# Side-chain requirements of a minibinder against a bacterial GIY-YIG nuclease family protein

The starting design is a 64-residue minibinder that rests three helices against its target, a bacterial GIY-YIG nuclease family protein. All structures and effects on binding described here are computed, not measured.

Target sequence: MEIRQVLECFAGEFGGIASKFHIRQLKVNEAATCSESYVANPGVYVFWKPNAVVKVGRHLTNARKRALEHIGANTGGTMADLVGLEEARLLLFSVIDPADRHWVAAVEIYLEFKLSPEVRSARLG

Starting design: DVLAIIIARIRQILEPDVFNKLIRDDFADKGLSDKELAAVTAKVYQPFKDILAFLEAEYKREQQ

Here is the predicted structure of the unmutated complex.
Amino acid sequence: MEIRQVLECFAGEFGGIASKFHIRQLKVNEAATCSESYVANPGVYVFWKPNAVVKVGRHLTNARKRALEHIGANTGGTMADLVGLEEARLLLFSVIDPADRHWVAAVEIYLEFKLSPEVRSARLG
Amino acid sequence: DVLAIIIARIRQILEPDVFNKLIRDDFADKGLSDKELAAVTAKVYQPFKDILAFLEAEYKREQQ
């Protein structure tokens, strides 16, 4: 699965609300120090490496922070390895207005189902 | 059917104990009192119910 295909899945299903989201693609090893807008907003995070979606998740207050917690915890026994992989990406689908955080859950459920990540979510939503 | 899967998962999220835990976990870093957390939970709960009702209505139309 290529990043373009991930973005196309989102746009195809959620085109009517896409304007509520800001989408950012970060190198995994640069995500912690990124000062860009919206990274600390509610959102869906997608960990990607060449030919695979590794993890899909969400956080209702701070998507980047939650995504990085998976790296620190080595979720699935493999996620800490992404730091050393130059081609690994973190995609953040952040709501611009936190009042729209309820859409984050719907987007996460769809993308988790559609993208079939290598590391499955342990929690319901 | 993708729509049915989304509906089922949102129904599970809206179970009171599940929803309360989800809000508590995701707002843990905000330093909210129990009273403030209850208020946020109530405020966020209604939009989730509204999305579920919308999706359920859409699903019924597709079954006709």
């Amino acid at each position: 699965m290529e990043i373009r295909q991930v973005l196309e899945c989102f746009a195809g299903e959620f085109g009517g609300i896409a304007s509520k989201f800001h989408i950012r693609q970060l190198k995994v090893n640069e995500a912690a120090t990124c000062s860009e807008s919206y990274v600390a907003n509610p959102g869906v995070y997608v960990f990607w490496k060449p030919n695979a979606v590794v993890k899909v998740g969400r956080h209702l207050t701070n998507a980047r922070k939650r995504a990085l917690e998976h790296i620190g915890a080595n979720t699935g026994g493999t996620m800490a390895d992404l730091v050393g992989l130059e081609e690994a990406r973190l995609l953040l689908f952040s709501v611009i207005d936190p009042a729209d955080r309820h859409w984050v859950a719907a987007v996460e459920i769809y993308l988790e189902f559609k993208l079939s990540p290598e590391v499955r979510s342990a929690r319901l939503g | 059917d993708v729509l049915a899967i989304i509906i089922a998962r949102i129904r599970q999220i809206l179970e009171p104990d599940v929803f309360n835990k989800l809000i508590r976990d995701d707002f843990a870093d905000k330093g909210l009192s129990d009273k403030e957390l209850a208020a946020v939970t109530a405020k966020v709960y209604q939009p989730f119910k509204d999305i579920l009702a919308f999706l359920e209505a859409e699903y019924k139309r597709e079954q006709q």

Binder helix 1 lies along target I109, Y110 and F113 and reaches the target's terminal L124 and G125. Helix 2 meets the target loop containing L60 and T61, while helix 3 covers target R101, H102, W103 and A105. Each mutant is made from, and compared with, the current lead, which is initially the starting design.

## Contacts along the target helix

The first mutant is I10->Q/F27->H. Binder I10 only grazes target I109, whereas F27 lies against target T61 and R101. Predicted affinity is far lower, and the complex cannot be modelled reliably. Both changes put polar groups in place of hydrophobic ones, which may weaken packing, but their effects cannot be separated.

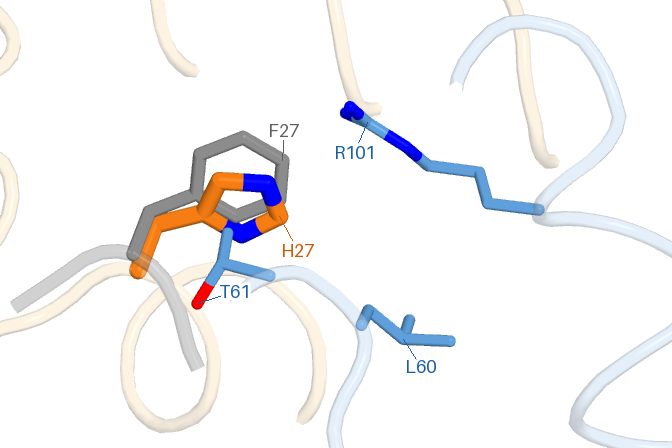
F27->H, with the old side chain in gray, the new one in orange, and target L60, T61 and R101 in blue. Throughout, dashed lines are the polar contacts of just the one model drawn; the discussion ignores those that don't recur across predictions.

R9->I replaces a helix 1 arginine that rests on target I109. The change is predicted to be strongly deleterious, and no dependable binding geometry emerges. Although its partner is hydrophobic, this position may need the reach or polar tip of arginine, both of which isoleucine lacks.

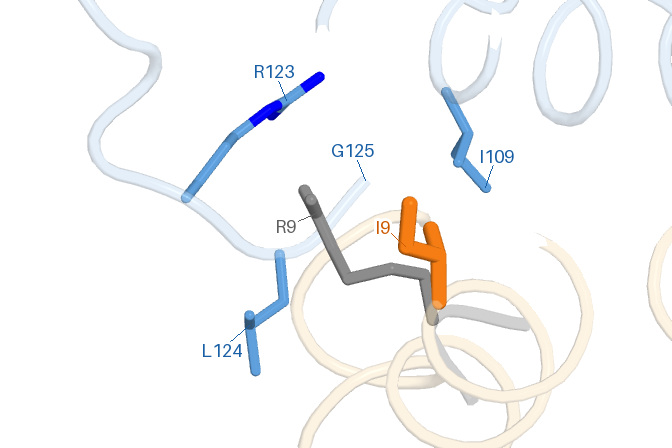
R9->I, overlaid on the current lead's pose, with target I109, R123, L124 and G125.

In helix 3, F48->M exchanges a ring that contacts target H102 and A105 for a flexible chain. This mutant underperforms in silico. Its placement is uncertain, but methionine plausibly covers the patch less well than a flat, rigid ring.

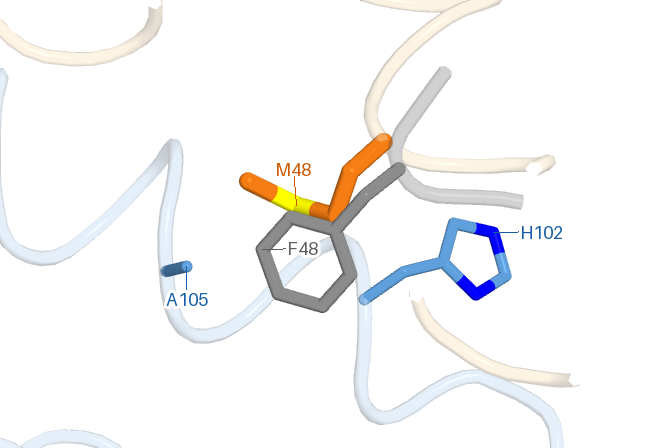
F48->M beside target H102 and A105.

## The L60 loop and the F113 edge

I13->L/D26->Q alters two helices. Binder I13 touches target G125. D26 sits against target H59 and L60, hydrogen bonds to the L60 backbone and, through its own backbone, to T61, and forms a salt bridge with target R123. Together the changes are predicted to impair binding. Binder L13 now meets target L124, while Q26 keeps the packing and hydrogen bonds but loses the salt bridge. The missing charge is a likely cause, though the leucine may contribute.

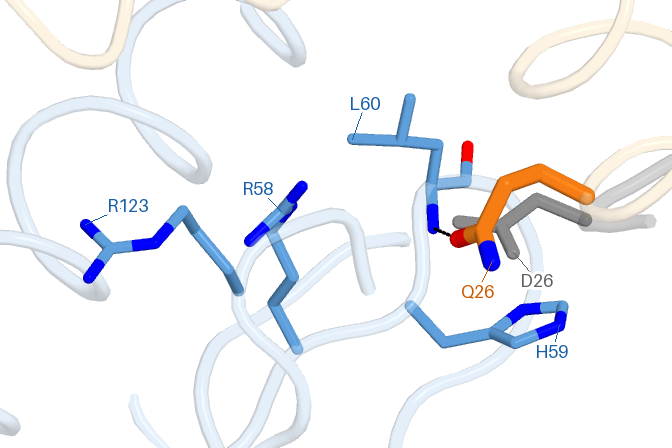
D26->Q among target R58, H59, L60 and R123.

V2->W/D25->Y introduces aromatic residues where binder V2 contacts target Y110 and F113 and D25 brushes target H59 and R123. The pair is predicted to be neutral and is not retained. W2 adds contact with target E13, Y25 leans on target R123, and binder D26 gains a salt bridge to target R58. These added contacts bring no evident net benefit.

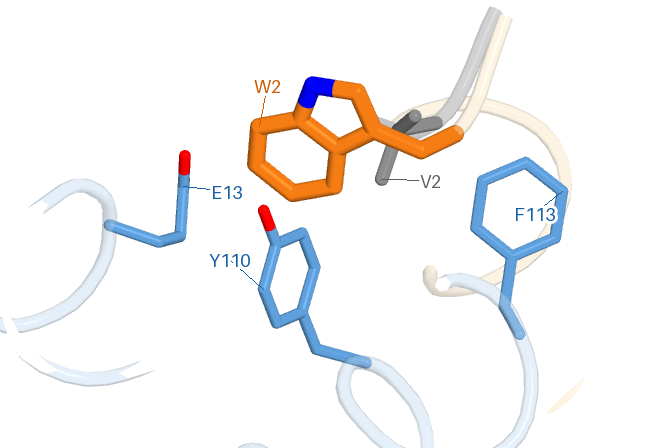
V2->W beside target E13, Y110 and F113.

D26->G removes the side chain that engages the target's L60 backbone and R123. Predicted affinity is much lower, with no trustworthy model of the complex. Glycine cannot replace the carboxylate's interactions, and its flexibility may also loosen helix 2.

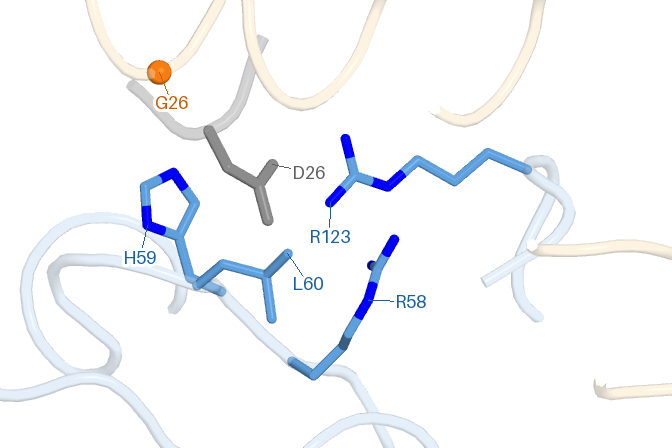
D26->G, overlaid on the current lead's pose, with target R58, H59, L60 and R123.

D26->E keeps the charge that pairs with target R123 but lengthens the side chain by one methylene. The change is predicted to be harmful. The new contacts are unresolved, yet the result suggests that charge alone is insufficient and that the carboxylate must sit at the distance aspartate provides.

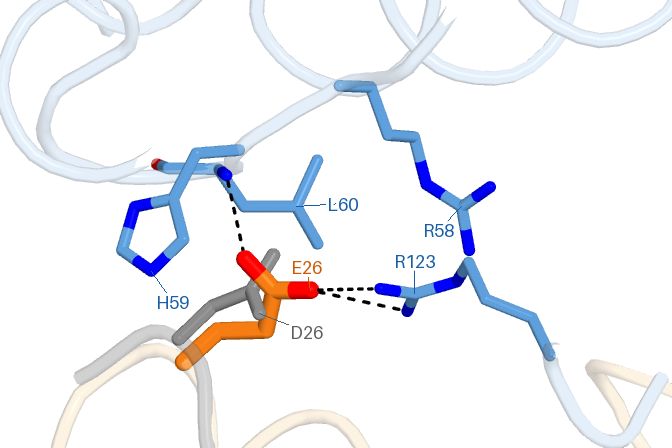
D26->E among target R58, H59, L60 and R123.

With D26->I, a branched hydrocarbon replaces the same loop-binding aspartate. The mutant underperforms severely in silico and cannot be placed with confidence. Isoleucine would offer no polar partner to the target backbone or to target R123, which probably makes it a poor match for this site.

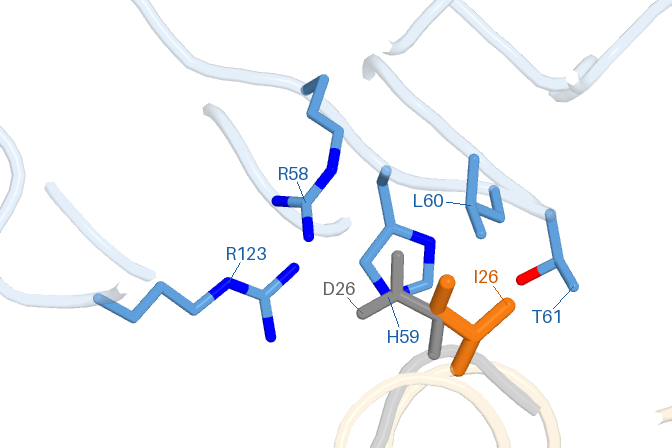
D26->I, overlaid on the current lead's pose, with target R58, H59, L60, T61 and R123.

F27->V shrinks the neighbouring binder residue, which spans target T61 and R101. This is predicted to impair binding greatly, and the bound arrangement is left in doubt. Because valine is also hydrophobic, the size and shape of the ring appear to matter.

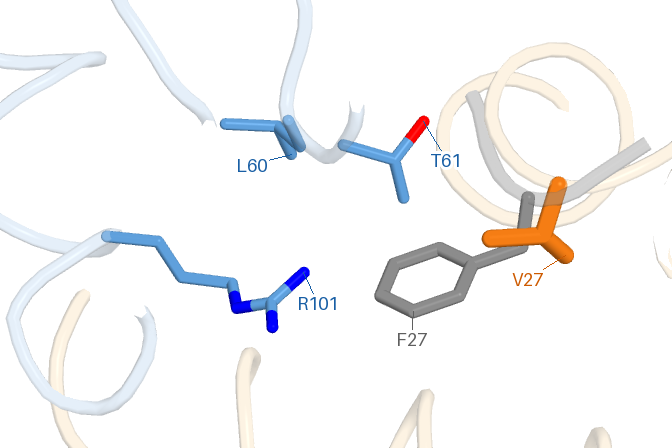
F27->V near target L60, T61 and R101.

D26->S puts a small hydroxyl in place of the carboxylate facing target L60 and R123. Predicted affinity is lower, and no reliable contacts can be assigned. Like glutamate, serine costs less than glycine or isoleucine, suggesting that a polar side chain preserves part of the aspartate's role.

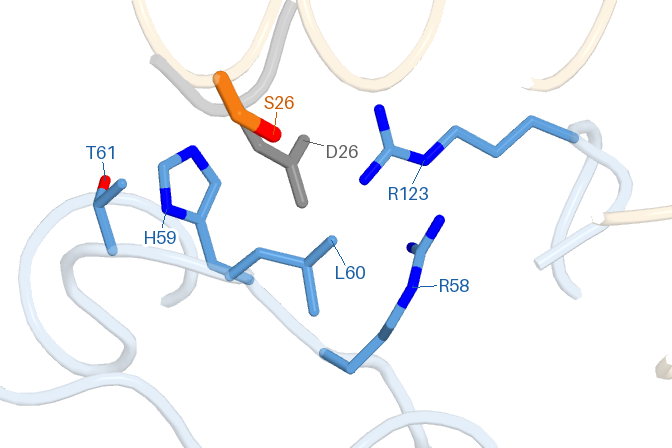
D26->S, overlaid on the current lead's pose, with target R58, H59, L60, T61 and R123.

One turn earlier in helix 2, L22->K replaces a leucine nestled against target L60. The change is predicted to be very harmful, with no well-defined complex. Lysine probably sacrifices hydrophobic packing while bringing positive charge toward target R58 and R123.

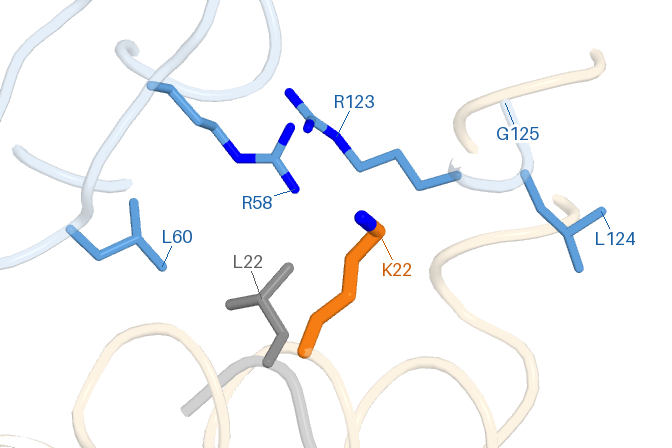
L22->K among target R58, L60, R123, L124 and G125.

I5->N/D26->S pairs serine at the loop-binding position with a change to binder I5, which rests on target F113. Predicted affinity is far lower, and the binder's position is again unclear. The loss exceeds that of D26->S alone, implying that asparagine is a poor substitute for the nonpolar contact at position 5.

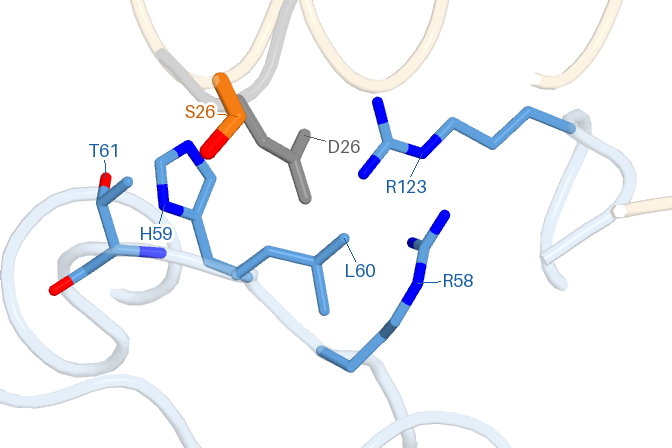
D26->S from the double mutant, overlaid on the current lead's pose, with target R58, H59, L60, T61 and R123.

## Around target W103 and L60

F54->Q changes a helix 3 residue that has no consistent contact with the target. The mutant outperforms the starting design in silico and becomes the current lead. Q54 lightly touches target W103, and binder V18 gains contact with target L124. So slight a local contact hardly explains the gain, which may instead reflect a small shift in how the helices sit.

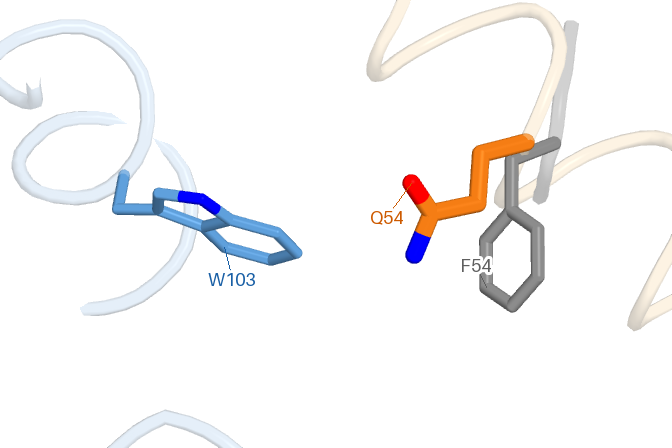
F54->Q beside target W103.

On this Q54 background, I23->M alters a helix 2 residue that only skims target L60. It is predicted to be deleterious. Methionine makes the same marginal contact, so the interface offers no clear explanation.

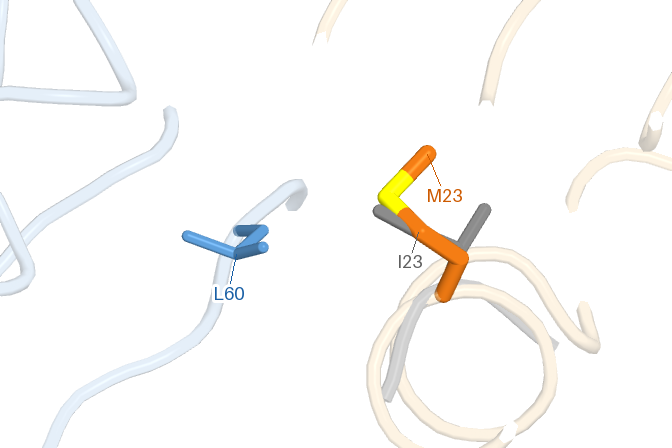
I23->M beside target L60.

I10->A/F27->Y trims binder I10, now in faint contact with target A106 and I109, and adds a hydroxyl to the ring lying on target T61 and R101. The combination is predicted to impair binding severely, and it yields no credible bound model. Alanine may leave a cavity, or the hydroxyl may fit poorly, but neither change is tested alone.

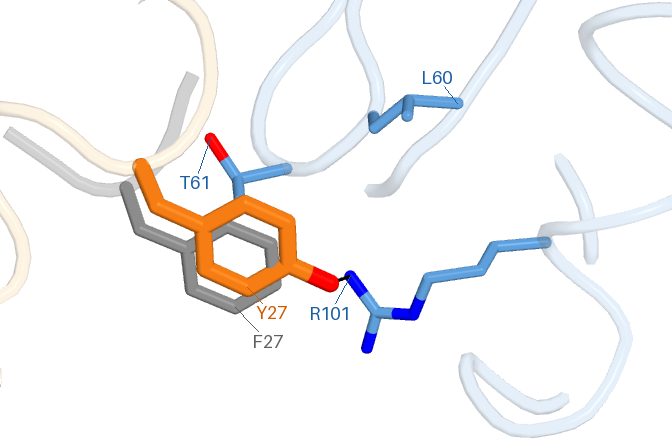
F27->Y near target L60, T61 and R101.

V2->S/L22->M changes the valine against target Y110 and F113 and the leucine against target L60. Predicted affinity is much higher, and both changes join Q54 in the current lead. S2 retains both aromatic partners, while M22 keeps target L60 and also reaches target G125. Methionine may bridge the loop and the target's terminus, and serine may suit the exposed start of a helix, but the gain belongs to the pair.

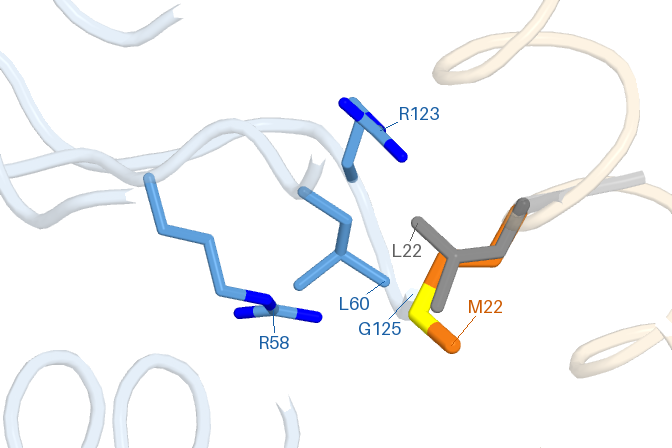
L22->M among target R58, L60, R123 and G125.

I51->M replaces a helix 3 isoleucine that contacts target H102 and W103. The change is predicted to be beneficial and is kept. M51 holds both contacts and extends to target A106. Binder I10 now settles against target A105 and I109, and binder L55 against target W103. The longer, unbranched side chain probably lets helices 1 and 3 seat more closely.

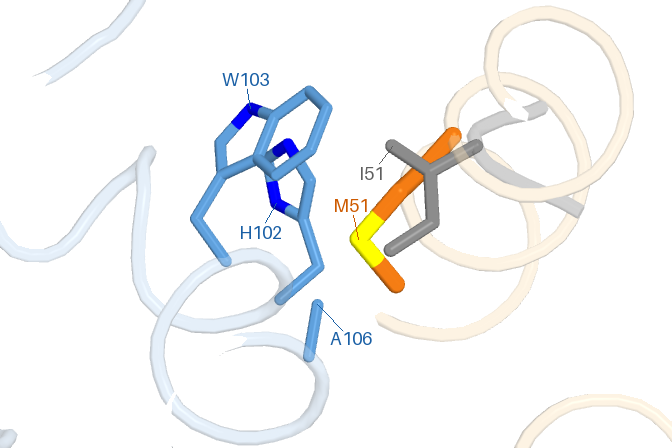
I51->M beside target H102, W103 and A106.

## The assembled interface

The best design of the series carries V2->S/L22->M/I51->M/F54->Q, and its predicted affinity is far higher than that of the starting design.

Final design: DSLAIIIARIRQILEPDVFNKMIRDDFADKGLSDKELAAVTAKVYQPFKDMLAQLEAEYKREQQ

Its interface is modelled with confidence and includes hydrogen bonds from binder S2 to target E13 and from binder R9 to the backbone of target L124.

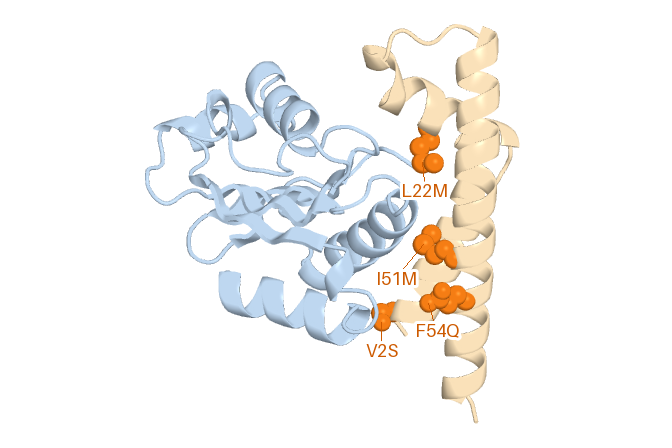
The final complex, with the target in pale blue, the binder in pale orange, and side chains that differ from the start as orange spheres.

At the target's L60 loop, the predictions favor aspartate at binder position 26, where a short acidic side chain can engage both the loop backbone and target R123. Beside it they favor phenylalanine at 27, spanning target T61 and R101, and a hydrophobic residue at 22, with methionine ranking best when accompanied by serine at 2. Along the target helix, the preferred binder residues are isoleucine at 5, arginine at 9, phenylalanine at 48 and a long, flexible methionine at 51, with glutamine preferred to phenylalanine at the peripheral position 54.

The predictions argue against replacing binder D26, even with glutamate, and against shrinking F27, placing positive charge at 22, or exchanging R9 for a short hydrophobic residue. Binder I23 is best left alone, as is probably I10, although it is changed only together with F27. Added aromatic bulk at positions 2 and 25 brings no predicted gain, and methionine helps at 51 but hurts at 23 and 48, so the fit of each side chain to its own site appears to matter more than its size alone.